Binder edits against a Bacteroidota beta-ketoacyl synthase N-terminal domain-containing protein

A tyrosine on a target helix, next to a strand with an open edge, marks this site on a beta-ketoacyl synthase N-terminal domain-containing protein from unclassified Bacteroidota. The binder is a 64-residue miniprotein. All complexes are modelled, and all outcomes are predictions drawn from them rather than measurements.

Target sequence: MINIDIQKRVEINKNTILVNGIESFSYTENNDFNLFIKSIYKSLNINYPKFYKMSNLCKLGFIASEVLLKDINLTSIDKNKVGVILSNFSSSLQIDIEYQNTIKNIPSPGVFVYTLPNIITGEICIRNGFRGEELFLIQKNFNKEFIFNYVENLFIEGNTTLCISGWVEFDSLGIYHADLYLLKKITLK

Starting binder: MKKKRIIKVYIEEDDLSPEELVEKARKIAKFLKSKNPESSVVVKLQSSNGDGVVLKESPEEVDV

In silico complex, binder last:
Amino acid sequence: MINIDIQKRVEINKNTILVNGIESFSYTENNDFNLFIKSIYKSLNINYPKFYKMSNLCKLGFIASEVLLKDINLTSIDKNKVGVILSNFSSSLQIDIEYQNTIKNIPSPGVFVYTLPNIITGEICIRNGFRGEELFLIQKNFNKEFIFNYVENLFIEGNTTLCISGWVEFDSLGIYHADLYLLKKITLK
Amino acid sequence: MKKKRIIKVYIEEDDLSPEELVEKARKIAKFLKSKNPESSVVVKLQSSNGDGVVLKESPEEVDV
């Protein structure tokens, strides 16, 4: 019998981070996402220079995953069996708008690389060395029950033992929301 | 040796539910991986209703 254990949950919106439903960070000075997300990057002592070239959507997902994985021991985990299963509605729309604007002047190669909807899962996997399944669903709302059932089926298949899953959204109006779960396979006797 | 091949499949679908999109993407990816175990496989399906899926399967790595 396979079951899912929720190891940790991270929510980010309105310049606030909740870890397992408890506020761990708040940036109340203004609504500037770039200042907010950069302050978290610095507070976590992350050294990943490519972060500054990421789209806002990708920065959000990346930082949410860093917060999610903070204090998680990955040294004994088979990274070939760690999946990243995310979803949103806008996909990479914000980066597409930014890319179109740069074409009017001088194209930016860094912005172009992040026009694919699966870039977020890719950066999380590169950062952490995860080589399991990457899935990105484009759908109107976060369907947690569908996603968790999908992850449970991955665990049953035997090729996945840990999964980052949830919702990462940054819309054309600059409204954003991340809701990530760290899901672990447990075997019931 | 050269970089591993990336096989990308893009299909525009009629009105498919998220369940149907994922099921179809997995079938396509599984088939392509079975024939190309050393390749990365990326399957993107876009439904006319606005839903979509991108599924990536990494190459198999075997200790030798």

Residues numbered up to 64 are the binder's, and all higher numbers are the target's. Initially, the binder's third strand pairs with target E134, F136 and I138, while its first helix lies against F146 and Y150. Each mutant is made from, and compared with, the best design so far.

(1) The predicted interaction between the target and the R26Q/V54Y/L55N mutant suffers greatly. Helix residue R26 had formed salt bridges with E133 and E157 and a hydrogen bond to Y150. On the third strand, V54 had touched N118, and L55 had lain against E133 and L135. The mutant cannot be placed reliably, so the loss cannot be traced to one edit.

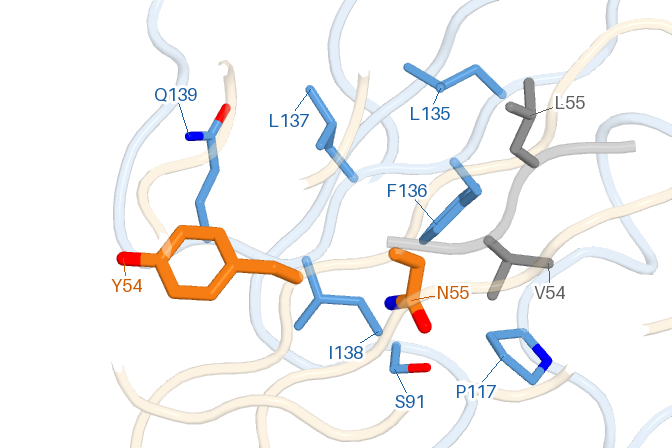
V54Y and L55N, overlaid on the earlier pose near target L135, F136 and L137, with old side chains gray, new ones orange and target residues blue. Dashes in these pictures mark polar contacts in a single prediction; the text follows the consensus of the predictions, so the two can differ.

(2) If G52P/K56V/E57L is engineered into the binder, the target is expected to find it a far looser partner. Proline has no amide hydrogen, which probably explains why position 52 loses its backbone bond to I138. V56 keeps the backbone bond to E134 but forfeits the salt bridge, L57 rests against E133, and the binder shifts.

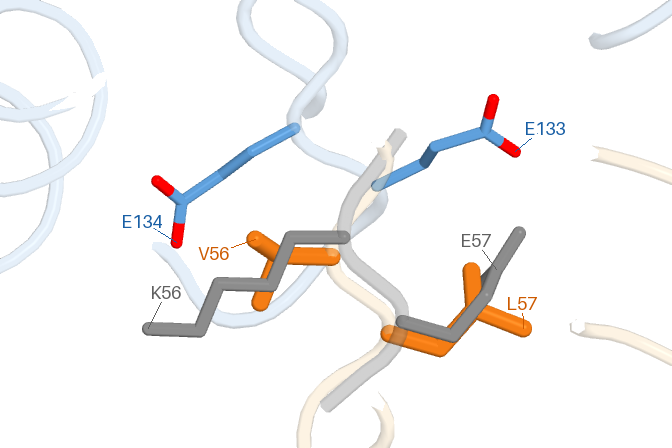
K56V and E57L beside target E133 and E134.

(3) If the binder undergoes R26N/G52W/S58Q, its complex is predicted to form less readily. W52 preserves strand pairing and adds contact with S92, P117, F136 and I138, while loop residue Q58 meets R131. Short, neutral N26 still bonds to Y150 but loses both salt bridges, a plausible though unisolated cost.

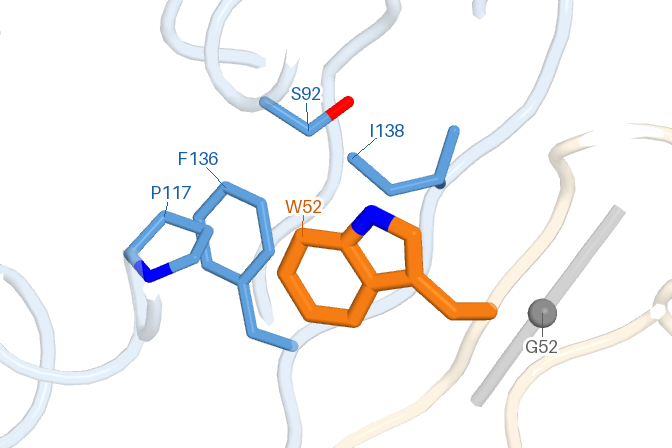
G52W among target S92, P117, F136 and I138.

(4) With K44I/E57D introduced, computed affinity holds about steady. Position 44, on the second strand, makes no lasting target contact with either side chain. The shorter D57 withdraws from the like-charged E133, and S58 gains a hydrogen bond to the R131 backbone, without evident benefit.

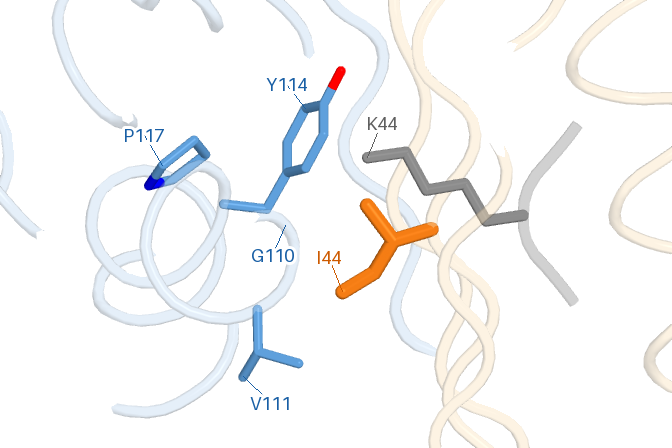
K44I with target V111, Y114 and P117.

(5) For V53A, the binding prediction is essentially unchanged. V53 had nestled against L135 and L137, whereas alanine only grazes them and the binder shifts. This hydrophobic contact therefore seems dispensable.

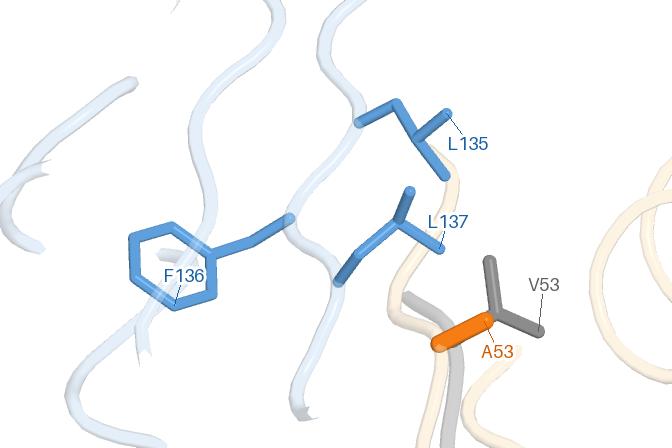
V53A opposite target L135, F136 and L137.

(6) V54T renders the modelled binder about as sticky as before. Threonine, branched like valine and well suited to a strand, retains the N118 contact and the backbone bond to F136. A salt bridge also appears between K30 and E157.

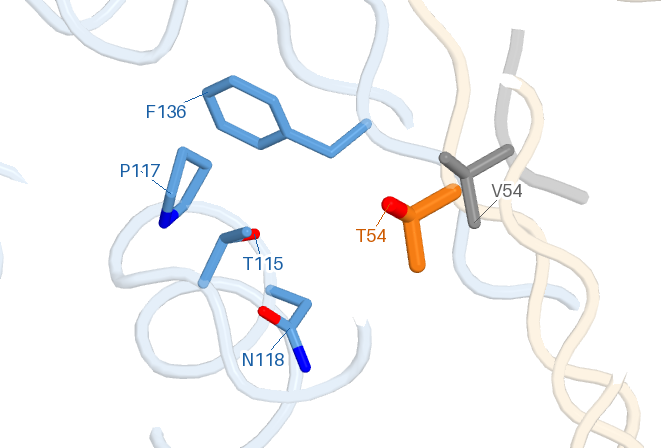
V54T near target N118 and F136.

(7) The computed interaction between the target and the V54R/L55Y mutant suffers. R54 keeps its bond to F136 but trades N118 for I119, and Y55 adds a hydrogen bond to E133 while still touching L135. The binder moves, suggesting that the paired strand accommodates one or both larger side chains poorly.

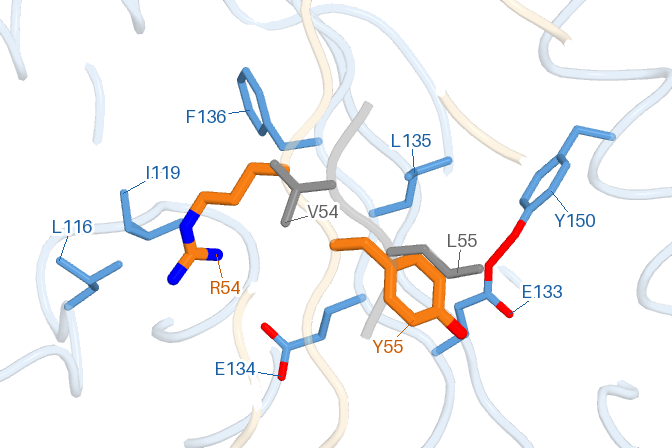
V54R and Y55 from L55Y near target I119, E133, L135 and F136.

(8) With K56E, the target is expected to find the binder a looser partner. The lysine's backbone bond, side-chain contact and salt bridge with E134 all give way to a hydrogen bond with N118. The binder shifts, parting R26 from Y150 and L55 from E133. Repulsion between the two glutamates is the likely cause.

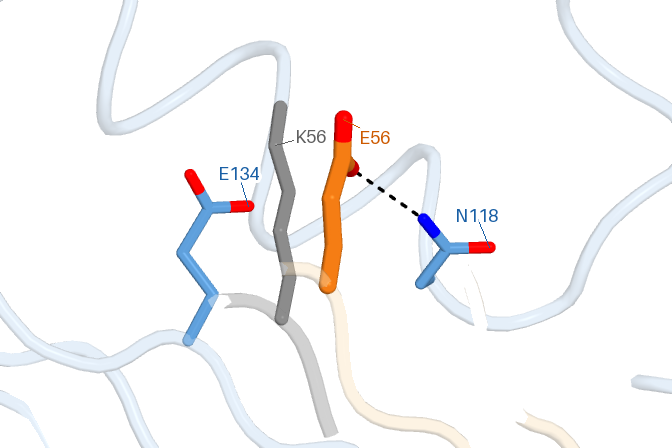
K56E with target N118 and E134.

(9) After P18F/R26K/E61L, the complex is predicted to form about as readily. In the helix, F18 reaches L137, Q139 and F146, while loop residue L61 meets R131. K26 holds Y150 but makes neither of the arginine's salt bridges, and the shifted binder also loses the one between K56 and E134. Gains and losses may cancel.

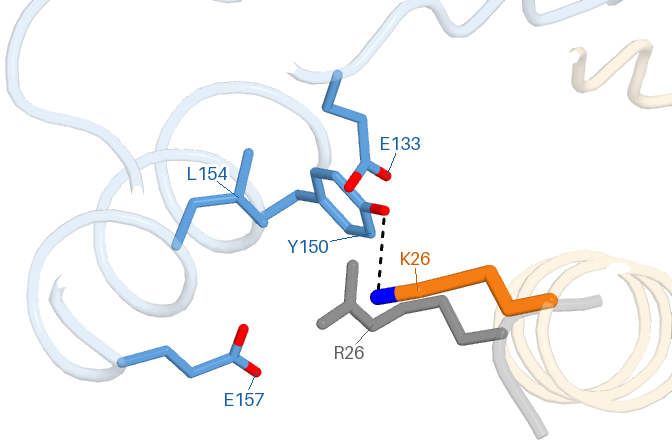
R26K near target E133, Y150, L154 and E157.

(10) With D51E introduced, modelled affinity stays about level. The longer side chain on the third strand settles against Q139, which aspartate only brushed. The salt bridge from K56 to E134 again disappears, suggesting that it is not essential.

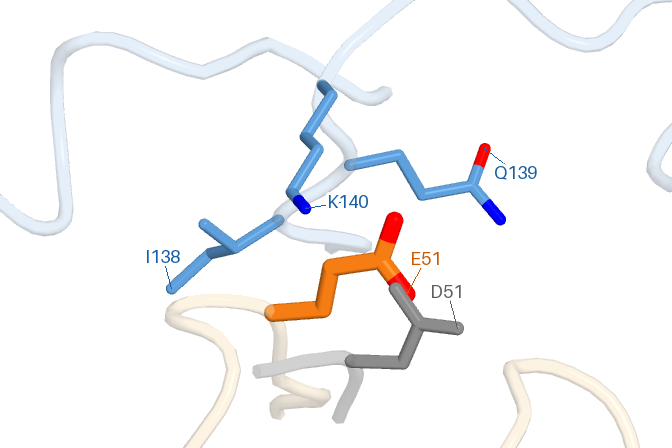
D51E beside target I138, Q139 and K140.

(11) For P18I, predicted binding improves. Proline had scarcely reached Q139 and F146, whereas isoleucine contacts L137 and Q139. Covering L137 with a hydrophobic side chain probably accounts for the gain, and this mutant becomes the best design so far.

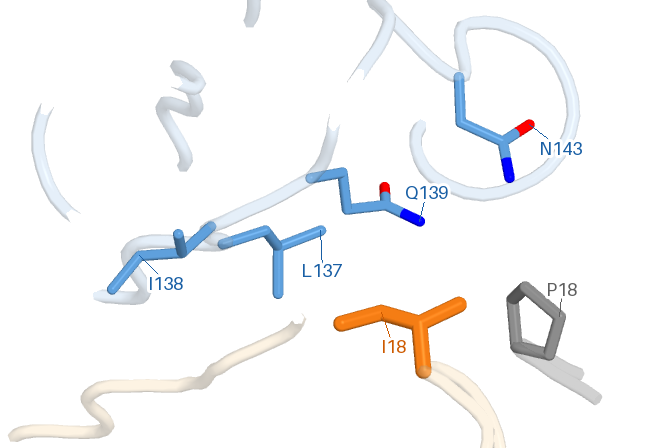
P18I near target L137 and Q139.

(12) D15N/D51L/S58R renders the binder stickier in the prediction. Loop residue N15, like the aspartate, makes no lasting target contact, and L51 lies against Q139 as I18 leaves it. Where serine made only glancing contact, R58 forms a salt bridge with E134, bonds to the G132 backbone and rests on R131 despite their like charges. R58 is a plausible contributor, but no edit is isolated. All three are carried forward.

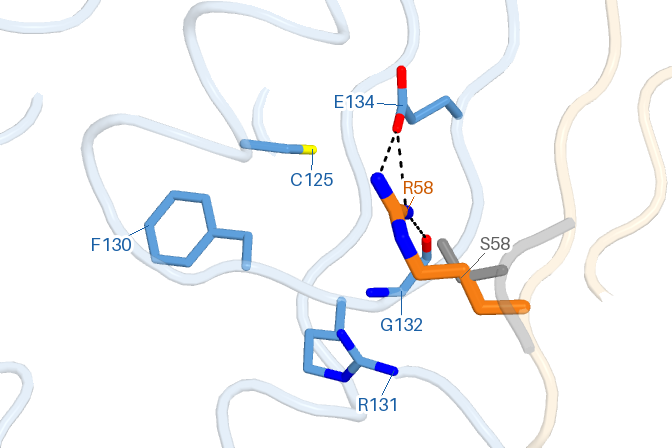
S58R with target R131, G132 and E134.

(13) The predicted interaction between the target and the G52A mutant is largely unaffected. Alanine keeps the backbone bond to I138 and adds side-chain contact with it, while V53 loses L135. Strand pairing apparently does not require glycine here.

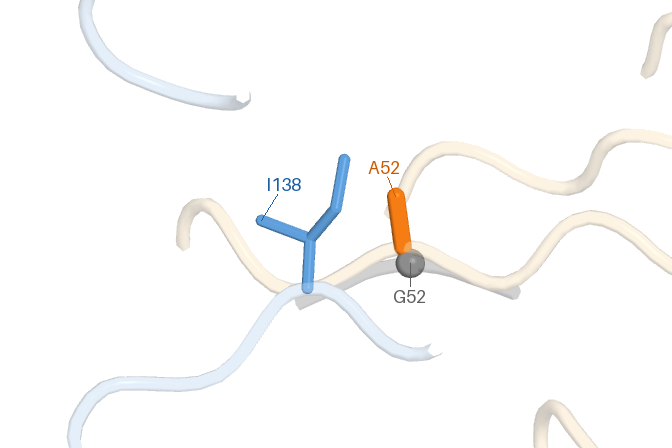
G52A beside target I138.

(14) If G52S/K56V is engineered in, the target is expected to find the binder a looser partner. Both positions keep their backbone bonds, and K56 already lacked its salt bridge. V53 leaves L135 and R58 leaves R131, while K44, P59 and E60 gain contacts with L116, R131 and N80, respectively. These rearrangements do not clearly explain the decline.

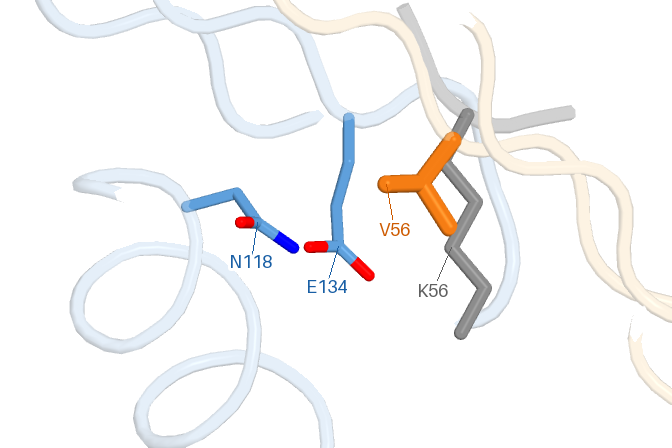
K56V near target N118 and E134.

(15) If the binder undergoes K8Y, the modelled complex forms about as readily. On the first strand, tyrosine reaches V113 where lysine had no lasting contact. This peripheral hydrophobic contact seems to add little.

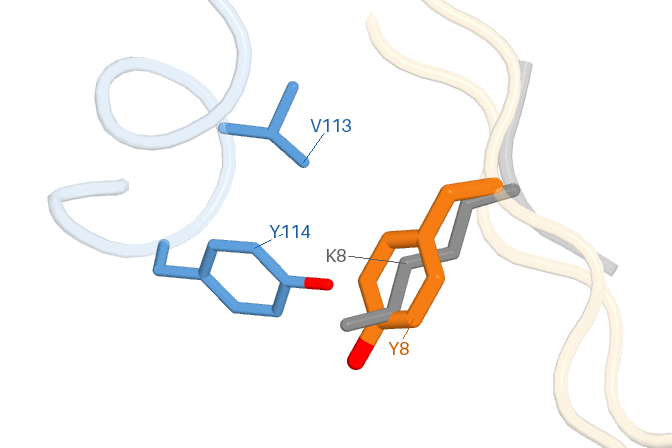
K8Y with target V113 and Y114.

(16) With K8Y/K44E introduced, computed affinity holds roughly steady. Y8 now lies against F112, and position 44 exchanges a faint contact with T115 for one with I95. Both positions appear tolerant, even of charge reversal at 44.

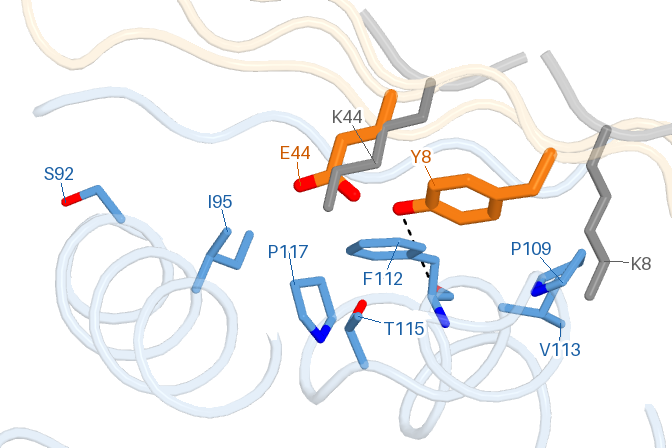
K8Y and K44E near target I95, F112 and T115.

(17) For V53A/E57V, predicted binding improves, and both edits are kept. A53 gives up close contact with L135 and L137, and V57 only skims E133, removing an acid from beside that glutamate. Since V53A alone was neutral earlier, relieved repulsion is a reasonable inference. However, the background has changed, and D57 withdrew from E133 without benefit, so the cause remains uncertain.

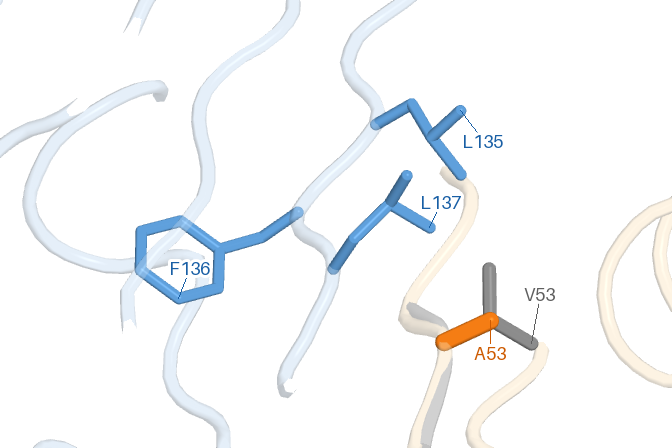
V53A facing target L135, F136 and L137.

The best design overall carries D15N/P18I/D51L/V53A/E57V/S58R. It is predicted to bind far better than the starting binder, with a confidently modelled interface.

Final binder: MKKKRIIKVYIEEDNLSIEELVEKARKIAKFLKSKNPESSVVVKLQSSNGLGAVLKVRPEEVDV

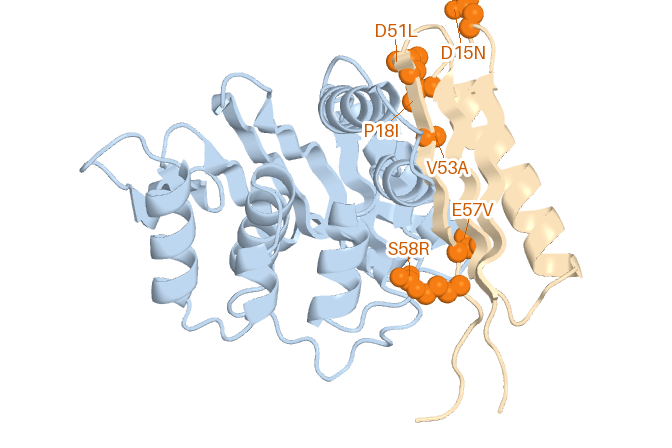
The final complex, with the target pale blue, the binder pale orange and side chains that differ from the start as orange spheres.

The predictions favor a binder strand whose positions 52, 54 and 56 pair with target I138, F136 and E134. Glycine or alanine suits 52, valine or threonine suits 54, and the best design retains L55 and K56. Alanine suffices at 53.

On the helix, they favor isoleucine at 18 against L137, its benefit shown by a single edit. E19 and V22, never varied, cover F146 and Y150, while R26 links Y150 with the acidic E133 and E157. Leucine at 51 by Q139, valine at 57 by E133 and arginine at 58 by E134 are supported only in combination.

The clearest thing to avoid is glutamate at 56, facing E134. Proline at 52, short neutral side chains at 26, bulky ones at 54, asparagine or tyrosine at 55 and valine at 56 are also suspect, although each appears only alongside other edits.